# Designing a minibinder for a PTS sugar transporter IIA subunit

A histidine on a strand, with arginines nearby and helices and loops around it, marks this binding site. The target is PTS sugar transporter subunit IIA from an unclassified Phyllobacterium, possibly just one domain of it, and the binder is a helical protein of 94 residues.

Target sequence: MKLNDYIRPDNVAIDLNAVTKSHLFQLLAAKAALITKVPGDEIQRALLKREELGSTGIGHGVAIPHTRMGGIETPTAILVRLRQPIDFDSIDEAPVDIMLMLLTPTTEPNQHLNVLACFSRRLGAAGVLGRMRSATTARALHDCIASKA

Starting binder: GYAELFAKVFKERKKSFNKDFAGEDIKLNDVGMFMLDVFESFLMDNPDFGSKKIYNDYKKKQEKFVKKLSKKDLTVEEQFDEILKFTIDFIKSQ

This is the structural model for those sequences.
């Protein structure tokens, strides 16, 4: 499974101005509502409910806010780099500046794991995080992750 | 108890995982991510047991345990068995 199948270039944002985790989820939910046609308040509630269990930060300034929810027919991903890192309660205590939001259908219990595994493997490749942090356009950010290996 | 219930959920999720990832080159990190996802789903489905403290404790300890396993020459099935045992022991300790 390739990340390019899940992360459309149009669903990539560079230098998003979020100041808190709550503000970030509001912005992500608004973007996701335009893509999925699911009400943004429903998306925001689902993301926050999952996050209340524990941070979706995976370390090194990266988070993968995710949830399964009704009304989602196909996996929907939004890749974001923030203008500045925010506190995210990550287990390594590093603030987060890069994230992949992922919404998946409730009918596919393991489908999001393909995306999570591919994203995690790509971020682990030498120099990828550095290039993502140095990208000057949303296209360049997308190419760091979703282009061929 | 919760340990037996988790073991049941794990078996069903692993069956689906084996089917969905057939032919994939599975790494220890993938096994760790799977187990964490199963555990978080389990906590979401069992709110009387689950809490932010339990989730954060598990995530931190599981990461350390996976690092320890990375120093061993284990098959994928042995990795699943080790992390399952670790997770069951963690649940029982709560």
């Amino acid at each position: 499974m390739k990340l390019n199948d899940y992360i459309r270039p149009d669903n990539v944002a560079i230098d998003l101005n979020a100041v808190t985790k709550s503000h970030l989820f509001q912005l992500l939910a608004a973007k996701a509502a335009l893509i999925t046609k699911v009400p943004g308040d429903e998306i925001q509630r689902a993301l926050l409910k999952r996050e209340e269990l524990g941070s979706t930060g995976i370390g090194h300034g990266v988070a993968i806010p995710h949830t399964r929810m009704g009304g989602i027919e196909t996996p929907t991903a939004i890749l974001v780099r923030l203008r500045q890192p925010i506190d995210f309660d990550s287990i390594d205590e590093a603030p987060v500046d890069i994230m992949l939001m992922l919404l998946t259908p409730t009918t596919e219990p393991n489908q999001h794991l393909n995306v999570l595994a591919c994203f995690s493997r790509r971020l682990g490749a030498a120099g990828v995080l550095g290039r993502m942090r140095s990208a000057t356009t949303a296209r360049a950010l997308h190419d760091c992750i979703a282009s061929k290996a | 108890g919760y340990a037996e219930l988790f073991a049941k959920v794990f078996k069903e999720r692993k069956k689906s995982f084996n089917k969905d990832f057939a032919g994939e080159d599975i790494k220890l990190n993938d096994v760790g991510m799977f187990m964490l996802d199963v555990f978080e789903s389990f906590l979401m489905d069992n709110p009387d047991f689950g809490s932010k403290k339990i989730y954060n404790d598990y995530k931190k300890k599981q990461e350390k345990f996976v690092k320890k396993l990375s120093k061993k020459d284990l098959t994928v099935e042995e990795q699943f068995d080790e992390i399952l045992k670790f997770t069951i022991d963690f649940i029982k300790s709560q």

All structures here are modeled, so every effect on binding is a prediction, not a measurement. Each step makes one mutation in the binder and compares the result with the baseline, the best design up to that point.

## Step 1: S16V

Q: What happens when the binder's Ser16, in helix 1, becomes valine?

A: S16V comes out about level in the prediction. Serine only grazes the target's Asn110, and valine grazes Pro109 as well. Elsewhere, binder Arg13 gains a hydrogen bond to the Pro109 backbone, while binder Lys59 loses its packing on target Ile91. The baseline stays.

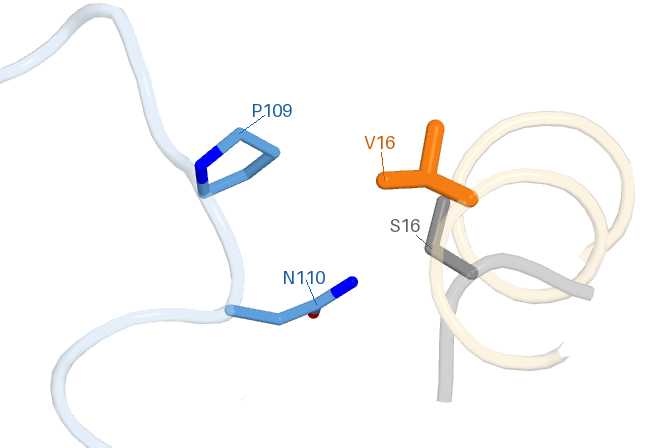
S16V beside target Pro109 and Asn110, with the old side chain in gray, the new one in orange and target residues in blue. These views use one predicted model apiece and draw its polar contacts as dashes; some don't hold up in repeat predictions, and the text doesn't count them.

## Step 2: E40Y

Q: How does tyrosine fare in place of Glu40, in the binder's helix 2?

A: E40Y is disfavored by the calculation. Glutamate packs against the target's Arg50, forms a salt bridge with it and hydrogen-bonds to His66. Tyrosine is bulkier and has no charge to pair with arginine, which may explain why the model cannot place this variant reliably. Glu40 remains.

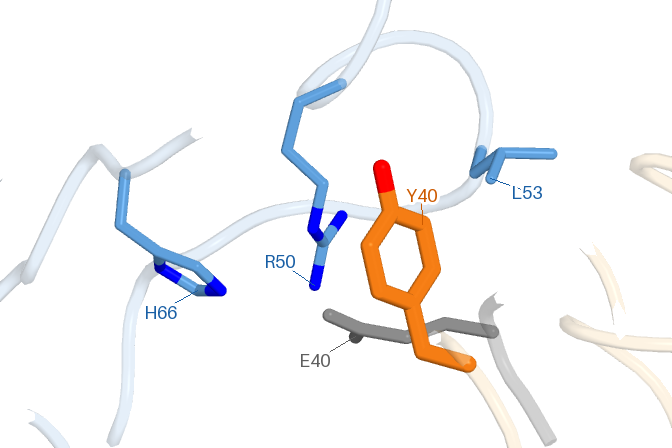
E40Y with target Arg50, Leu53 and His66.

## Step 3: E40W

Q: What does tryptophan do at the same position?

A: E40W is less likely to bind, by the model, and is dropped. No dependable binding arrangement emerges, so its contacts are unknown. An indole ring can stack on arginine, but that apparently does not replace the acid's bonds to the target's Arg50 and His66.

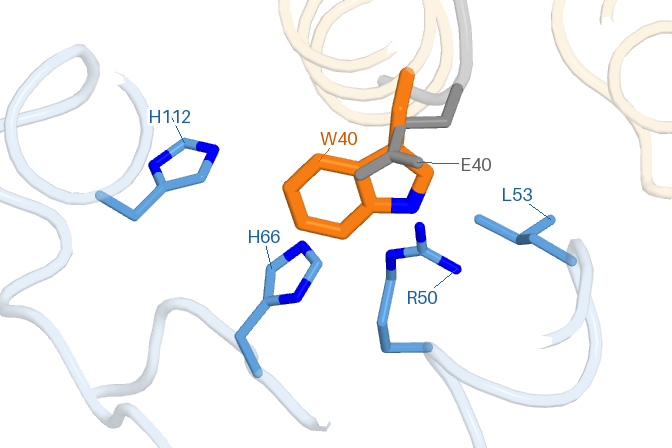
E40W with target Arg50, Leu53, His66 and His112.

## Step 4: E24F

Q: What follows from changing the binder's loop residue Glu24 to phenylalanine?

A: The calculation has no real preference, so E24F is not kept. Glutamate brushes the target's Met1, and phenylalanine brushes Met1 and Asn114. Such glancing contact probably buries too little of the ring to matter.

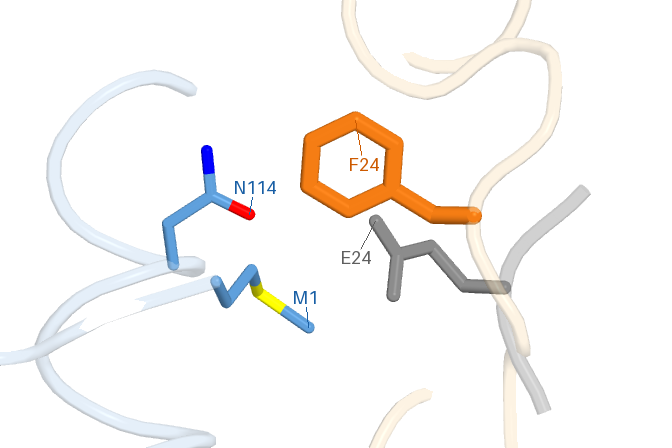
E24F near target Met1 and Asn114.

## Step 5: E63S

Q: How does the design respond when Glu63, in helix 3, becomes serine?

A: E63S ends roughly even with the baseline in the prediction. Glutamate's faint contact with the target's Ile91 disappears, as does the packing of binder Lys59 there. Binder Arg13 adds a hydrogen bond to the target's Pro109 backbone. Position 63 seems peripheral, and the baseline is unchanged.

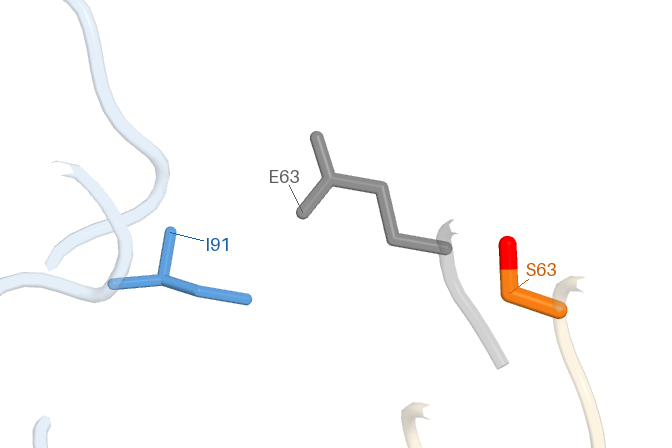
E63S near target Ile91.

## Step 6: E40K

Q: What is the effect of lysine at binder position 40?

A: E40K comes out far behind in the prediction and is discarded. The model finds no trustworthy placement for it. Reversing the charge removes the salt-bridge partner of the target's Arg50 and would put two positive groups together. That repulsion may be why lysine fares worse than either aromatic residue.

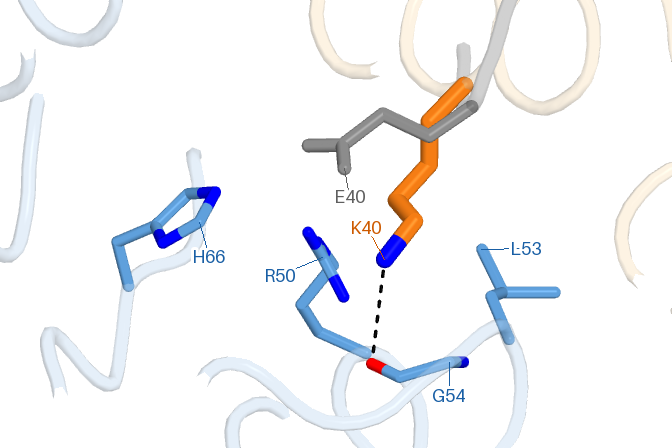
E40K with target Arg50, Leu53, Gly54 and His66.

## Step 7: L43R

Q: What happens when Leu43, in helix 2, becomes arginine?

A: L43R is strongly disfavored by the calculation. The binder's leucine packs against the target's Leu53, as do binder Met44, Lys52 and Tyr55. The variant's position on the target is uncertain, but a charged group plausibly disrupts this hydrophobic cluster, close to the target's positive Lys49 and Arg50. Leucine stays.

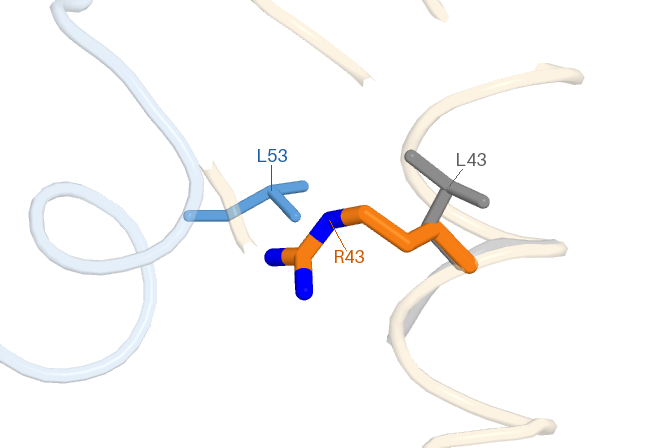
L43R beside target Leu53, with the variant laid onto the earlier design's pose.

## Step 8: F21S

Q: How does serine compare with Phe21 in the binder's helix 1?

A: F21S is about as likely to bind as the baseline, by the model. The ring packs on the target's Leu113 and Asn114, whereas serine makes no lasting contact. New hydrogen bonds, from binder Arg13 to the target's Pro109 backbone and from binder Ser41 to target Arg68, may offset the loss. Phe21 is retained.

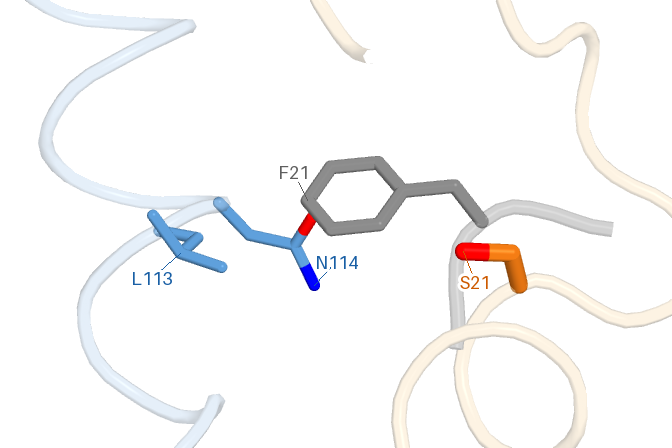
F21S with target Leu113 and Asn114.

## Step 9: K27Y

Q: What does tyrosine do in place of the binder's loop residue Lys27?

A: K27Y leaves the prediction essentially unchanged and is set aside. Lysine has no consistent contact with the target, and tyrosine only skims Arg121, probably too lightly to help.

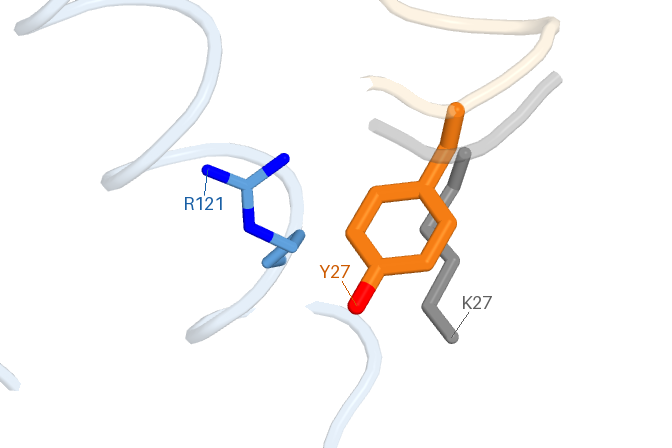
K27Y near target Arg121.

## Step 10: E40D

Q: How does aspartate fare at binder position 40?

A: E40D comes out far ahead in the prediction and becomes the baseline. Like glutamate, aspartate packs on the target's Arg50, forms a salt bridge with it and hydrogen-bonds to His66, so these contacts alone do not explain the gain.

The differences lie elsewhere. Binder Arg13 now packs on target Leu113, and binder Ser16 packs on Asn110 and gains a hydrogen bond to Asn114 involving the backbone. Binder Met33 leaves target Leu116, and binder Asp37 stops packing on His112 and Leu113. One interpretation is that the shorter acid keeps its partners while letting the binder settle into a better position.

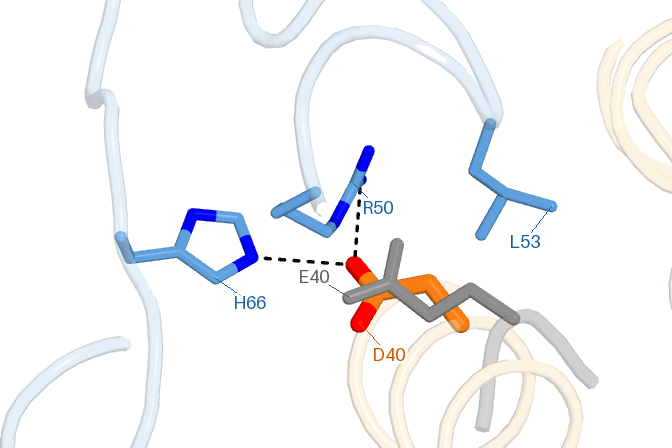
E40D with target Arg50, Leu53 and His66.

## Step 11: D37E

Q: What follows when Asp37, in helix 2, becomes glutamate?

A: The calculation disfavors D37E, so the E40D baseline stands. Both acids pack on the target's Leu116, but glutamate also hydrogen-bonds to His66, while binder Asp40 loses its own bond to that histidine. The longer acid may be competing with its neighbor. A new hydrogen bond from binder Lys59 to the target's Ser55 backbone does not make up the difference.

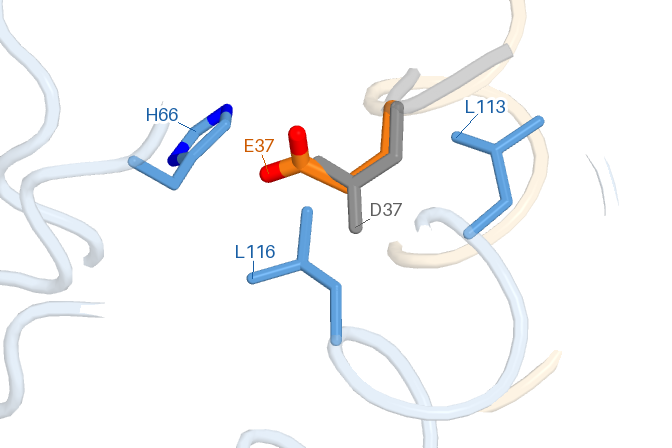
D37E with target His66, Leu113 and Leu116.

## Step 12: I91L

Q: What is the effect of changing the binder's own Ile91, in helix 4, to leucine?

A: I91L is neither favored nor disfavored by the calculation. Neither side chain holds a contact with the target, and the two are chemically alike. The mutation is not carried forward.

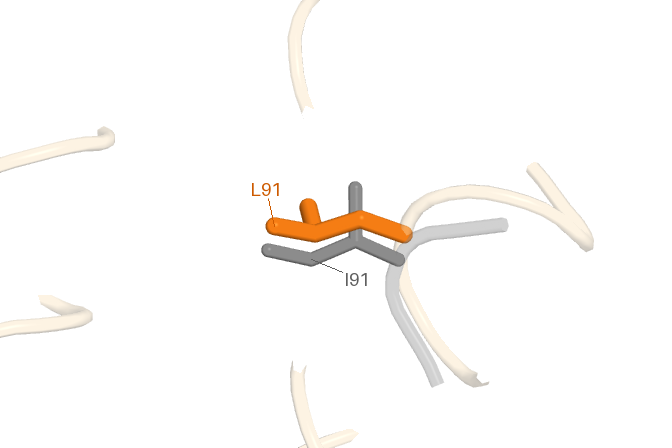
I91L in the binder, with no target residue close enough to be drawn.

## Step 13: Y55M

Q: How does methionine compare with Tyr55 in the binder's helix 3?

A: Y55M is much less likely to bind, by the model. Tyrosine packs on the target's Leu53 and Gly54. Methionine keeps the Leu53 packing and adds a backbone-to-backbone hydrogen bond there, but leaves Gly54. Binder Asn56 picks up contacts with target Gly54 and Ser55, and binder Ser41 with Arg68.

Farther away, binder Ser16, Ile26 and Phe34 lose contacts with target Asn114, Arg121 and Leu113, respectively. This suggests that the broad, rigid ring helps orient the whole binder. Tyrosine stays.

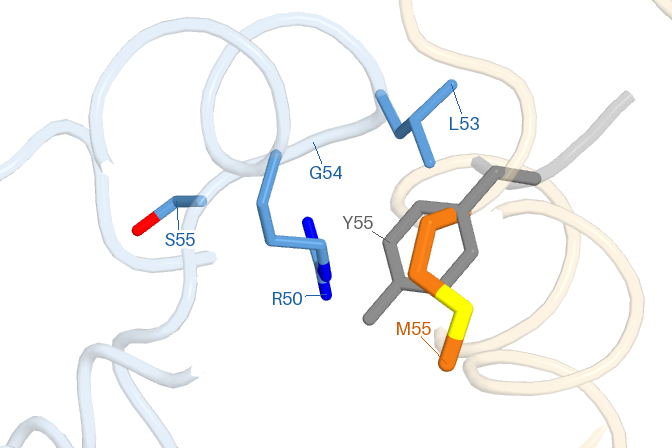
Y55M with target Arg50, Leu53, Gly54 and Ser55.

## Step 14: D37F

Q: What does phenylalanine do at binder position 37?

A: D37F is favored by the calculation and joins E40D in the baseline. Aspartate packs only on the target's Leu116, while the ring covers His66, Leu116, Ala117 and Ser120. This largely nonpolar patch probably suits an aromatic group, which can lie against His66 without taking Asp40's hydrogen bond. Binder Lys59 also gains a hydrogen bond to the target's Ser55 backbone.

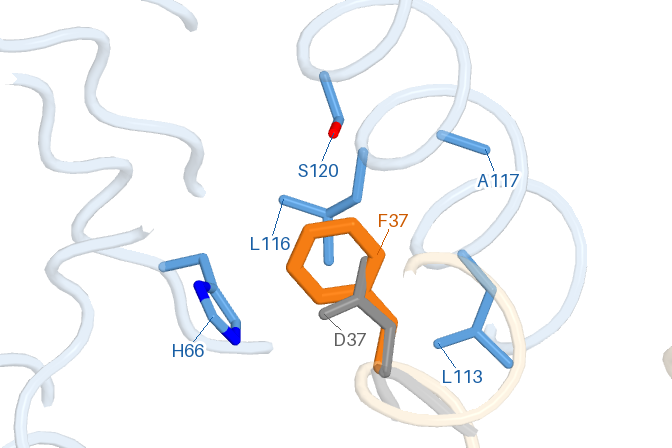
D37F with target His66, Leu113, Leu116, Ala117 and Ser120.

## Step 15: F37M

Q: What happens when the binder's Phe37 becomes methionine?

A: F37M comes out behind in the prediction, and phenylalanine stays. Methionine still packs on the target's Leu116 but loses His66, Ala117 and Ser120. Being hydrophobic seems insufficient here, since the slender, flexible chain covers less of the patch than the ring.

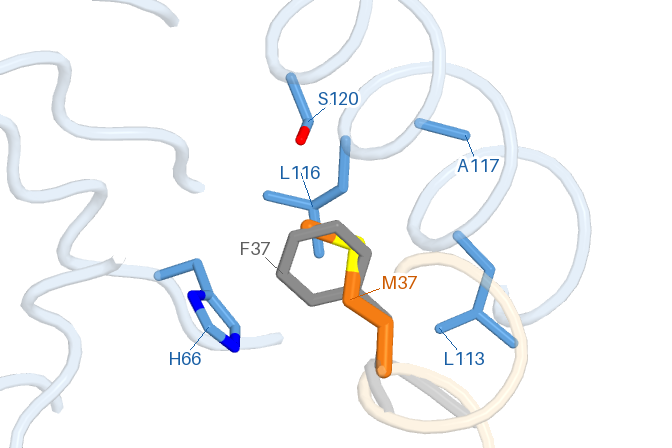
F37M with target His66, Leu113, Leu116, Ala117 and Ser120.

## The final design

The best design carries E40D and D37F. It comes out far ahead of the starting binder in the prediction, and its interface is modeled with confidence.

Final binder: GYAELFAKVFKERKKSFNKDFAGEDIKLNDVGMFMLFVFDSFLMDNPDFGSKKIYNDYKKKQEKFVKKLSKKDLTVEEQFDEILKFTIDFIKSQ

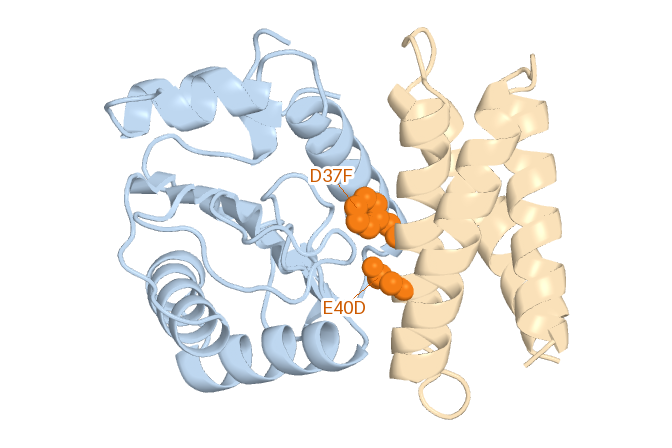
The whole final complex, with the target in pale blue, the binder in pale orange and the side chains that differ from the start as orange spheres.

## What this target wants

The predictions favor a short acid at binder position 40, paired with the target's Arg50 and His66. Beside it, they favor phenylalanine at position 37, spanning His66, Leu116, Ala117 and Ser120. Around the target's Leu53, they favor keeping the binder's hydrophobic Leu43 and aromatic Tyr55.

In the final model, binder Glu24 and Asp30 also form salt bridges with target Arg121, and binder Asp45 with Arg68, although no step tests these bridges in that design. The mutations tried at binder positions 16, 21, 24, 27, 63 and 91 make little predicted difference.

The calculations argue against aromatic residues at position 40, acids or methionine in place of Phe37, and methionine in place of Tyr55. They are especially unfavorable to that last swap and to positive charge at position 40 or 43, near the target's Arg50 and Leu53.